# Shaping a nanobody against a crAss001_48 related protein

The starting design is a nanobody that lays its CDR3 loop across the helices and along a short strand of its target, a crAss001_48 related protein from Enterobacteriaceae.

Target sequence: MPPHQVRVIEELWQLRDRLENLNTFINGNGVIFASLEEGEKMLLRLQATHMADYADVLESRIAAFSLSTVSAGIKQ

Starting nanobody: QLQLQESGPGLVKPSETLSLTCTVSGGSISSGISNWGWIRQPPGKGLEWIGDIYNGVKPDYNPSLENRVTISVDTSKNQFSLKLSSVTAADTAVYYCARLVRLKGGTIKVLVRGQGTLVTVSS

Folding the sequences together gives this model.
Amino acid sequence: MPPHQVRVIEELWQLRDRLENLNTFINGNGVIFASLEEGEKMLLRLQATHMADYADVLESRIAAFSLSTVSAGIKQ
Amino acid sequence: QLQLQESGPGLVKPSETLSLTCTVSGGSISSGISNWGWIRQPPGKGLEWIGDIYNGVKPDYNPSLENRVTISVDTSKNQFSLKLSSVTAADTAVYYCARLVRLKGGTIKVLVRGQGTLVTVSS
Repeated sequence: MPPHQVRVIEELWQLRDRLENLNTFINGNGVIFASLEEGEKMLLRLQATHMADYADVLESRIAAFSLSTVSAGIKQ
Repeated sequence: QLQLQESGPGLVKPSETLSLTCTVSGGSISSGISNWGWIRQPPGKGLEWIGDIYNGVKPDYNPSLENRVTISVDTSKNQFSLKLSSVTAADTAVYYCARLVRLKGGTIKVLVRGQGTLVTVSS
């Protein structure tokens, strides 16, 4: 597999991990997030949106790679 | 270079548990974030995803199998394993361990896989 394709896949994995941590911070009922100014809260939510959109782009690139493909079925 | 090798019994009796181990060499299961898992191909049929484990701690299983499947990791041995309980002849297949990535819509791309091992379920 070409090295740049490996880097795209690894970038998606790292992005998903960071996005999960950010979503936990935003949605986890923590006192630190609750104490932030509303402008900062808005920017953190916007950051999560952009990270999710970036992940969607990386997924589209990976879907086009010439790799063996298997169906997982649909989970709700 | 990352290499995966399946090991385990090639013959399993009906109702018993199929147990396979994947040994990973040329890289570490714990170095970085990845999905490690199992796929199979029944005779004359396509590939079927069995399940995988994300980052060593988040298993996810094919819904058609999920009540019979366990995937676990032993980072000290750089291995991960499959247990499939209550097997029948329908579980006869070539089993592959793999490094994979899951995409939206249920698509899975296989980055690296082993050579496969035939497991026959027979009396």

Residues are numbered sequentially along each chain, not by an antibody scheme. CDR1 and part of CDR3 surround the target's helical Trp13. CDR3 also covers the target helix bearing Glu59, Ile62 and Ala63, then pairs with the target backbone at Ser68, Val70 and Ala72, with framework side chains alongside.

All structures are computed, and each mutation's effect is inferred from how a prediction model rates the interface, not measured. Each trial is built on and compared with the best design so far, called the reference.

## Trial 1: p.Ile33Gly + p.Lys109Tyr

What happens when CDR1 loses a side chain and a CDR3 lysine becomes aromatic?

The result is a predicted loss, and the pair is dropped. Binder Ile33 rests against target Trp13 and Asp17, whereas glycine offers only a backbone hydrogen bond to Trp13. Binder Tyr109 still lies against target Ile62 and Leu67 but lacks lysine's hydrogen bonds to Thr69 and the Ala63 backbone. Either mutation could be responsible.

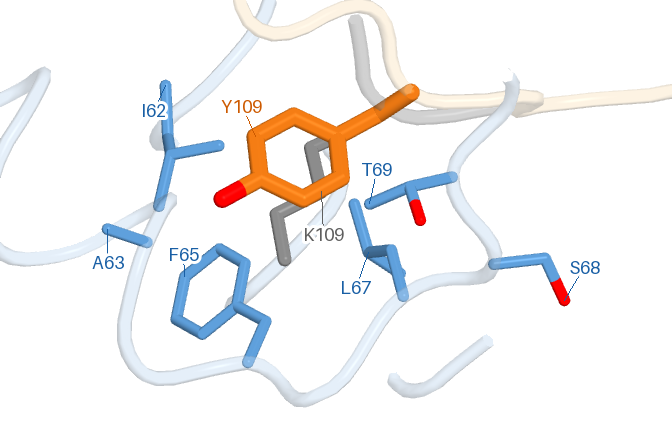
The p.Lys109Tyr site, with the old side chain gray, the new one orange and target residues, including Ile62, Ala63, Leu67 and Thr69, blue. The close-ups each come from a single predicted structure, whose polar contacts are dashed; the text goes by what most predictions agree on, which may be fewer bonds.

## Trial 2: p.Asn35Phe

How does phenylalanine fare in place of this CDR1 asparagine?

It is predicted to be strongly deleterious. Binder Asn35 hydrogen-bonds to target Trp13, which a phenyl ring cannot do in the same way. The mutant cannot be placed reliably on the target, so the missing bond and added bulk are only likely causes.

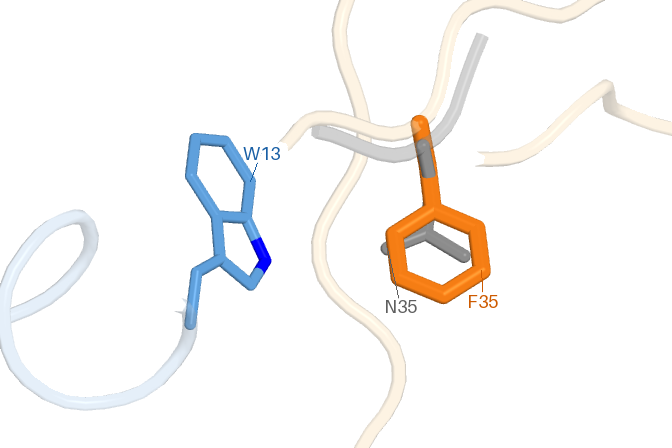
The p.Asn35Phe mutation beside target Trp13.

## Trial 3: p.Ser34Thr

Does an extra methyl group at this CDR1 position matter?

The mutation is predicted to be neutral, so the reference stands. Serine and threonine both sit against target Trp13, and the methyl finds no new partner.

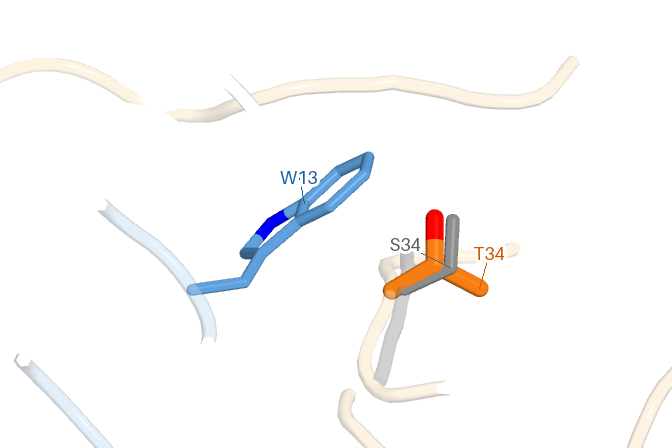
The p.Ser34Thr mutation next to target Trp13.

## Trial 4: p.Tyr54Val

What follows from trading a CDR2 ring for a short, branched side chain?

Predicted affinity is about the same, and tyrosine stays. In this reference, binder Tyr54 only grazes target Trp13 and Asp17. Valine makes no lasting contact, but there seems to be little to lose.

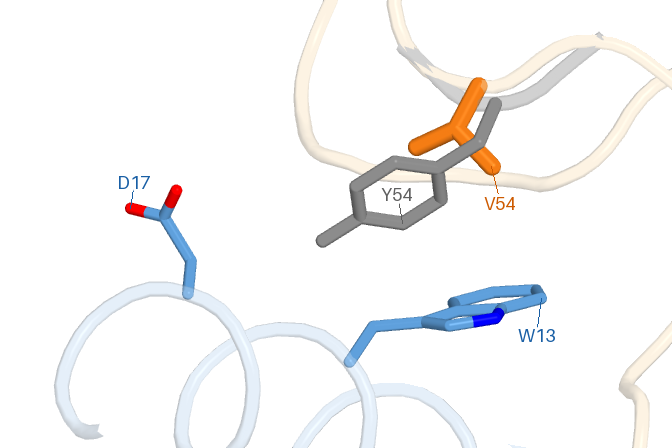
The p.Tyr54Val site with target Trp13 and Asp17.

## Trial 5: p.Val101Asp

What does a negative charge do at this point in CDR3?

It is expected to reduce affinity sharply. Binder Val101 nestles against target Ile9 and Trp13, a nonpolar patch of helix. No dependable structure emerges for the mutant, but burying a carboxylate there would probably cost it its surrounding water with little in return.

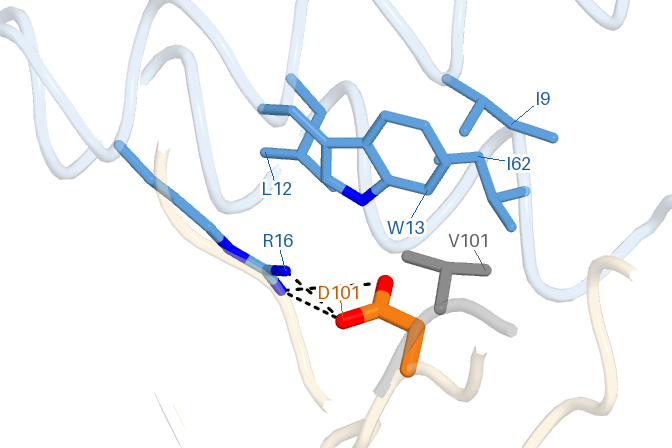
The p.Val101Asp mutation among target Ile9, Leu12, Trp13, Arg16 and Ile62.

## Trial 6: p.Thr107Phe

How does a large aromatic compare with this CDR3 threonine?

There is no clear predicted gain or loss, and the mutation is not kept. Binder Thr107 skims target Thr69 and Val70. Phenylalanine settles against Thr69, but covering that small, partly polar side chain apparently adds little.

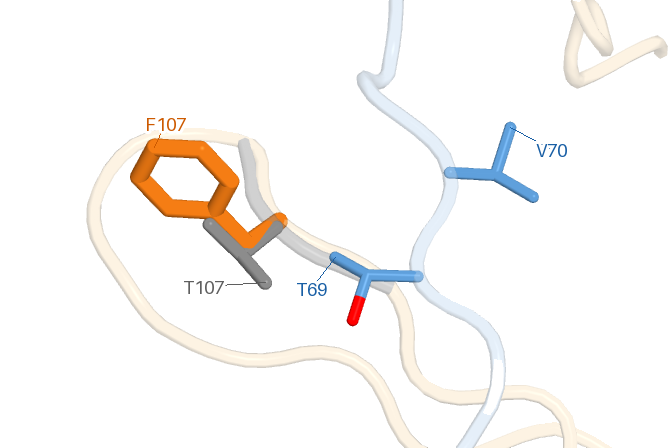
The p.Thr107Phe site alongside target Thr69 and Val70.

## Trial 7: p.Ile33Met + p.Leu103Phe

What if hydrophobic residues in CDR1 and CDR3 both change shape?

The variant is a poorer predicted binder. Binder Met33 adds target Gln14 to its neighbours, and Phe103 meets target Glu59, Ile62 and Ala63 as leucine does. However, binder Lys109 loses its contact with target Ile62 and its bond to the Ala63 backbone, while framework Ile39 leaves target Val70. The larger ring may nudge CDR3 aside, though neither mutation is tested alone.

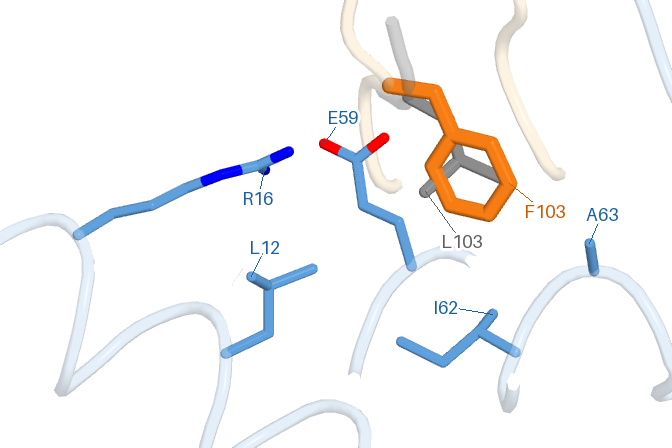
The p.Leu103Phe mutation facing target Glu59, Ile62 and Ala63.

## Trial 8: p.Lys58Ser + p.Ile108Val

What comes of shortening side chains in both CDR2 and CDR3?

Expected affinity hardly moves, and the reference is retained. Binder Ser58 gives up lysine's salt bridge to target Glu20, while binder Val108 preserves the backbone bond to target Val70 and the packing against Val70 and Ala72. The salt bridge looks dispensable, unless the two mutations offset each other.

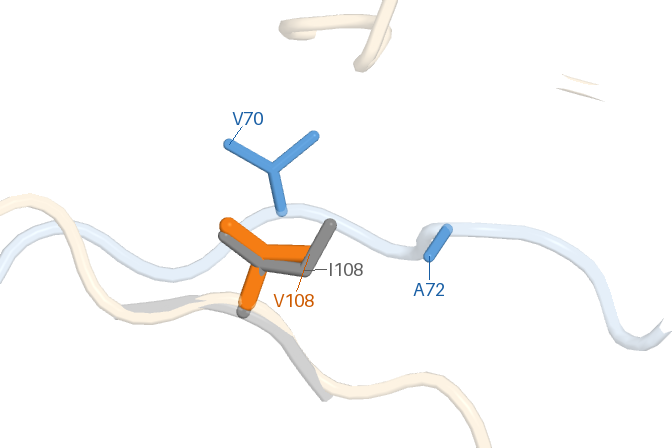
The p.Ile108Val site with target Val70 and Ala72.

## Trial 9: p.Lys109Leu

How does leucine perform in place of this CDR3 lysine?

It brings a large predicted loss. Leucine touches target Ile62, Leu67 and Thr69 but cannot reproduce lysine's hydrogen bonds to Ala63 and Thr69. Binder Leu103, Val110 and Leu111 also shed contacts. Tyrosine in trial 1 lacks the same bonds, suggesting that the site suits a slender chain with a hydrogen-bond donor at its tip.

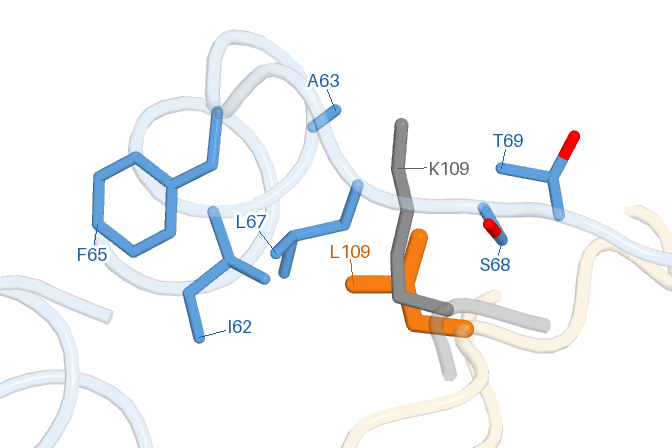
The p.Lys109Leu mutation amid target Ile62, Ala63, Leu67 and Thr69.

## Trial 10: p.Leu100Met

Does a more flexible side chain early in CDR3 make a difference?

The prediction is essentially unchanged, so leucine remains. Both residues merely brush target Trp13, which suggests that this position lies at the margin of the interface.

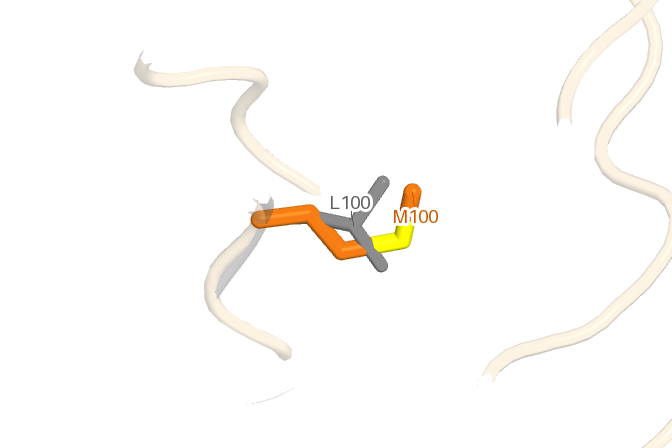
The p.Leu100Met site, with no target residue near enough to be drawn.

## Trial 11: p.Ser34Gly

What is the effect of removing this small CDR1 side chain?

It is expected to enhance affinity, and the variant becomes the reference. Glycine has less contact with target Trp13 than serine does, but neighbouring binder Ile33 now reaches target Gln14. Since threonine is neutral here, the benefit may come from glycine's backbone freedom letting the loop settle, rather than from size alone.

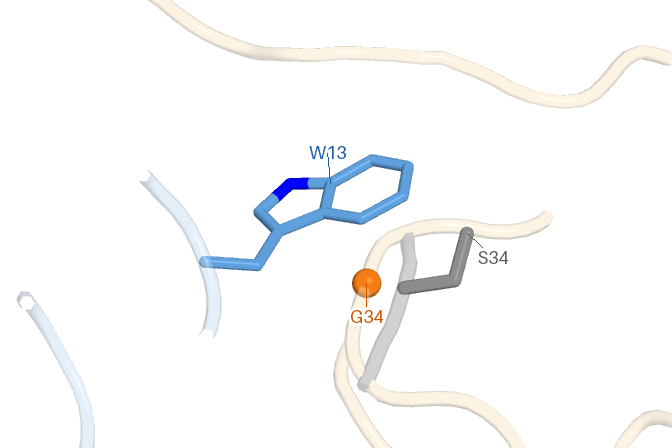
The p.Ser34Gly mutation beside target Trp13.

## Trial 12: p.Leu103Pro

What does proline do in the middle of CDR3?

It makes a far poorer predicted binder. Binder Leu103 covers target Glu59, Ile62 and Ala63. Proline has less reach, restricts the backbone and lacks an amide hydrogen, so it may distort the loop, although the modelled complex is too uncertain to show this.

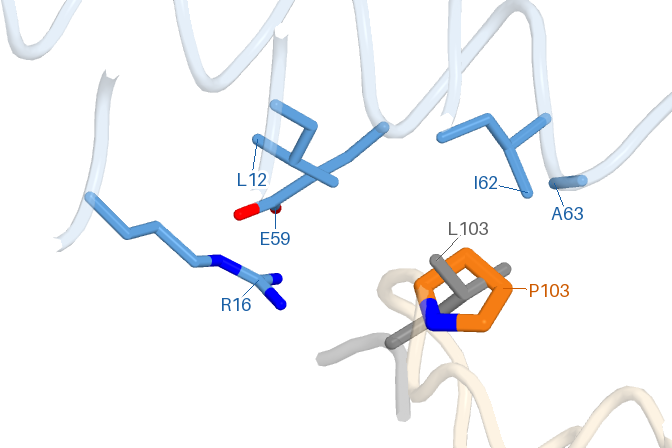
The p.Leu103Pro site opposite target Glu59, Ile62 and Ala63.

## Trial 13: p.Thr107Ile + p.Val110Ile

How do two isoleucines fare in the later part of CDR3?

Together they are predicted to be beneficial, and both join Gly34 in the reference. Binder Ile107, like threonine, only skims target Thr69 and Val70. Binder Ile110 keeps its backbone bond and packing with target Ser68 and extends to Val70, while binder Leu111 slips off target Trp13. Fuller nonpolar coverage of the strand is a plausible explanation, but neither mutation can take sole credit.

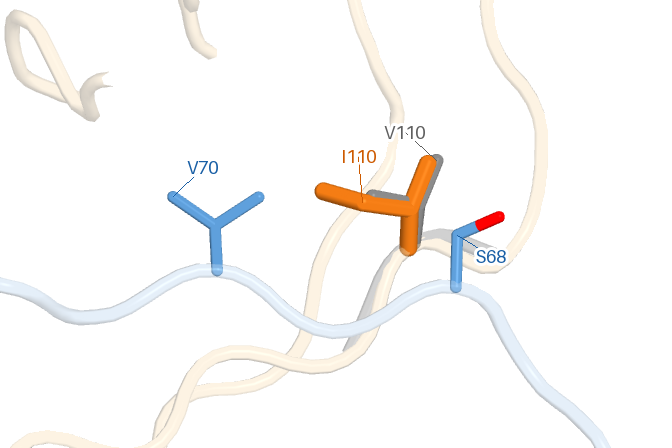
The p.Val110Ile mutation with target Ser68 and Val70.

## Trial 14: p.Gly32Leu

What happens when a CDR1 glycine acquires a hydrophobic side chain?

A predicted gain follows, and Leu32 is carried forward. Glycine has no persistent target contact, and leucine only just reaches target Glu10. More happens elsewhere: binder Ile33, Tyr54 and Ile39 come to rest against target Glu10, Trp13 and Val70, respectively. The effect therefore seems indirect, perhaps a shift in how CDR1 sits.

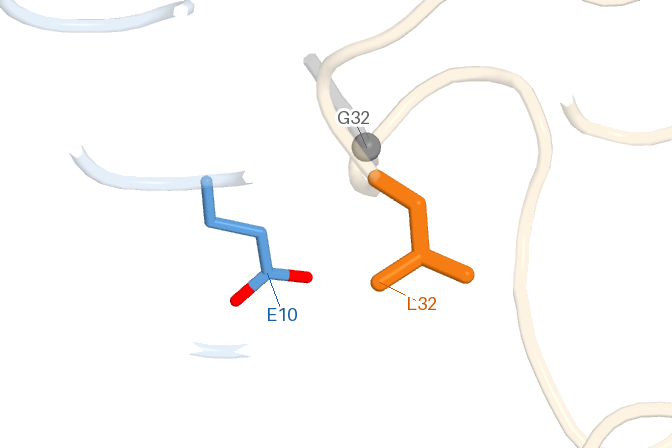
The p.Gly32Leu site near target Glu10.

## Trial 15: p.Tyr54His

How does a smaller, more polar ring compare at this CDR2 position?

Histidine is predicted to be deleterious. In the current reference, binder Tyr54 lies against target Trp13 and Asp17 and hydrogen-bonds to Asp17. Histidine retains the bond but not the packing. The neutral valine of trial 4 replaces a tyrosine that is scarcely engaged, so this position's value probably depends on the surrounding design.

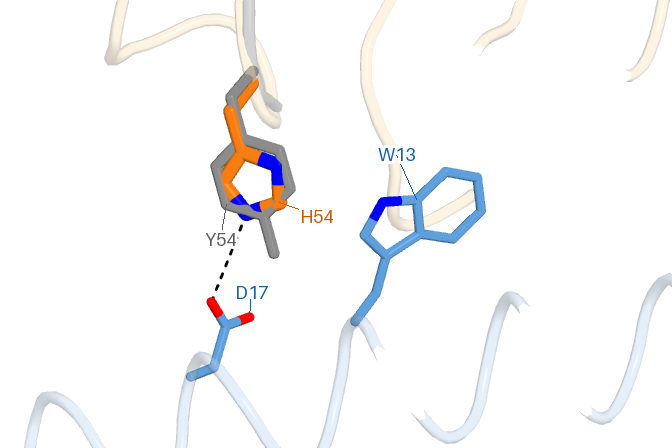
The p.Tyr54His mutation with target Trp13 and Asp17.

## Trial 16: p.Tyr54Asn + p.Gly106Met

What results from an amide in CDR2 combined with a methionine in CDR3?

The pair is expected to reduce affinity. Binder Met106 keeps the backbone bond to target Ala72 and adds packing against Ala72 and Lys75. Binder Asn54, however, falls out of contact, Ile33 leaves target Glu10 and Gln14, and binder Asn35 loses its bond to target Trp13. A cost from removing tyrosine would agree with trial 15, but methionine's share is unknown.

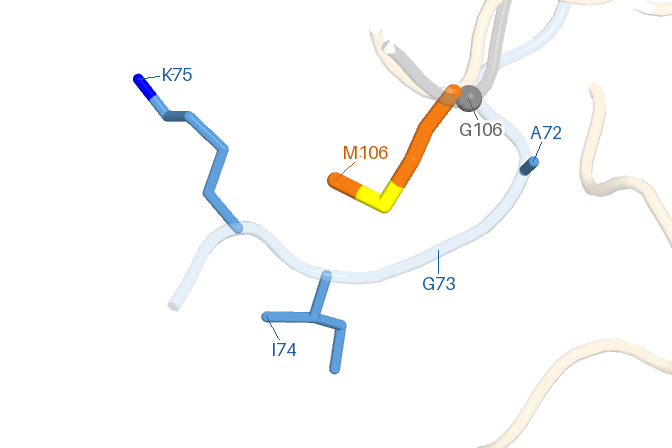
The p.Gly106Met site by target Ala72, Gly73, Ile74 and Lys75.

## Trial 17: p.Val101Trp + p.Lys104His

What if two CDR3 side chains are exchanged for rings?

The predicted loss is large, and the reference stands. Tryptophan may be too bulky for the space binder Val101 fills against target Ile9 and Trp13. Histidine, shorter and mostly uncharged, is unlikely to preserve binder Lys104's salt bridge to target Asp56. Without a trustworthy mutant structure or separate trials, both explanations remain tentative.

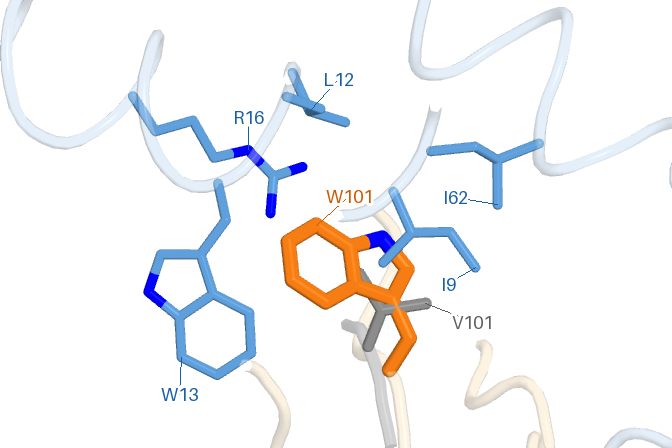
The p.Val101Trp mutation among target Ile9, Leu12, Trp13, Arg16 and Ile62.

## The resulting design

The best design of the series carries p.Gly32Leu + p.Ser34Gly + p.Thr107Ile + p.Val110Ile. It is a much better predicted binder than the start, with a confidently modelled interface.

Final sequence: QLQLQESGPGLVKPSETLSLTCTVSGGSISSLIGNWGWIRQPPGKGLEWIGDIYNGVKPDYNPSLENRVTISVDTSKNQFSLKLSSVTAADTAVYYCARLVRLKGGIIKILVRGQGTLVTVSS

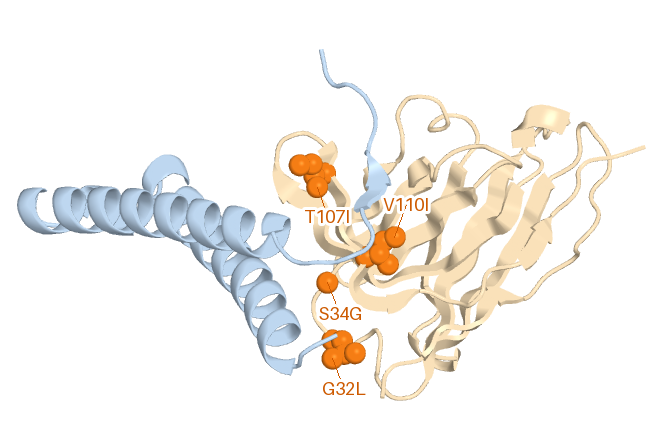
The whole final complex, with the target pale blue, the binder pale orange and side chains that differ from the start as orange spheres.

## What this target wants from a binder

Around target Ile9 and Trp13, the predictions favor a compact hydrophobic residue at binder position 101 and a small hydrogen-bonding one at 35. They also favor Leu32 and Gly34 flanking Ile33 in CDR1 and, in that setting, tyrosine at 54 to meet target Trp13 and Asp17.

On the helix bearing target Ile62 and Ala63, the preferred binder residues are Leu103 for packing and Lys109 for both packing and hydrogen bonds. Binder Lys104 pairs with target Asp56, though its contribution is not isolated. Along the target strand, the favored design bonds through the backbone at binder positions 106, 108 and 110, with isoleucines at 107 and 110 supported as a pair.

The predictions argue most strongly against aspartate at binder position 101, phenylalanine at 35, proline at 103, leucine at 109, and Trp101 combined with His104. They are more tolerant at the margins, such as binder positions 100 and 107, where side chains have little hold on the target.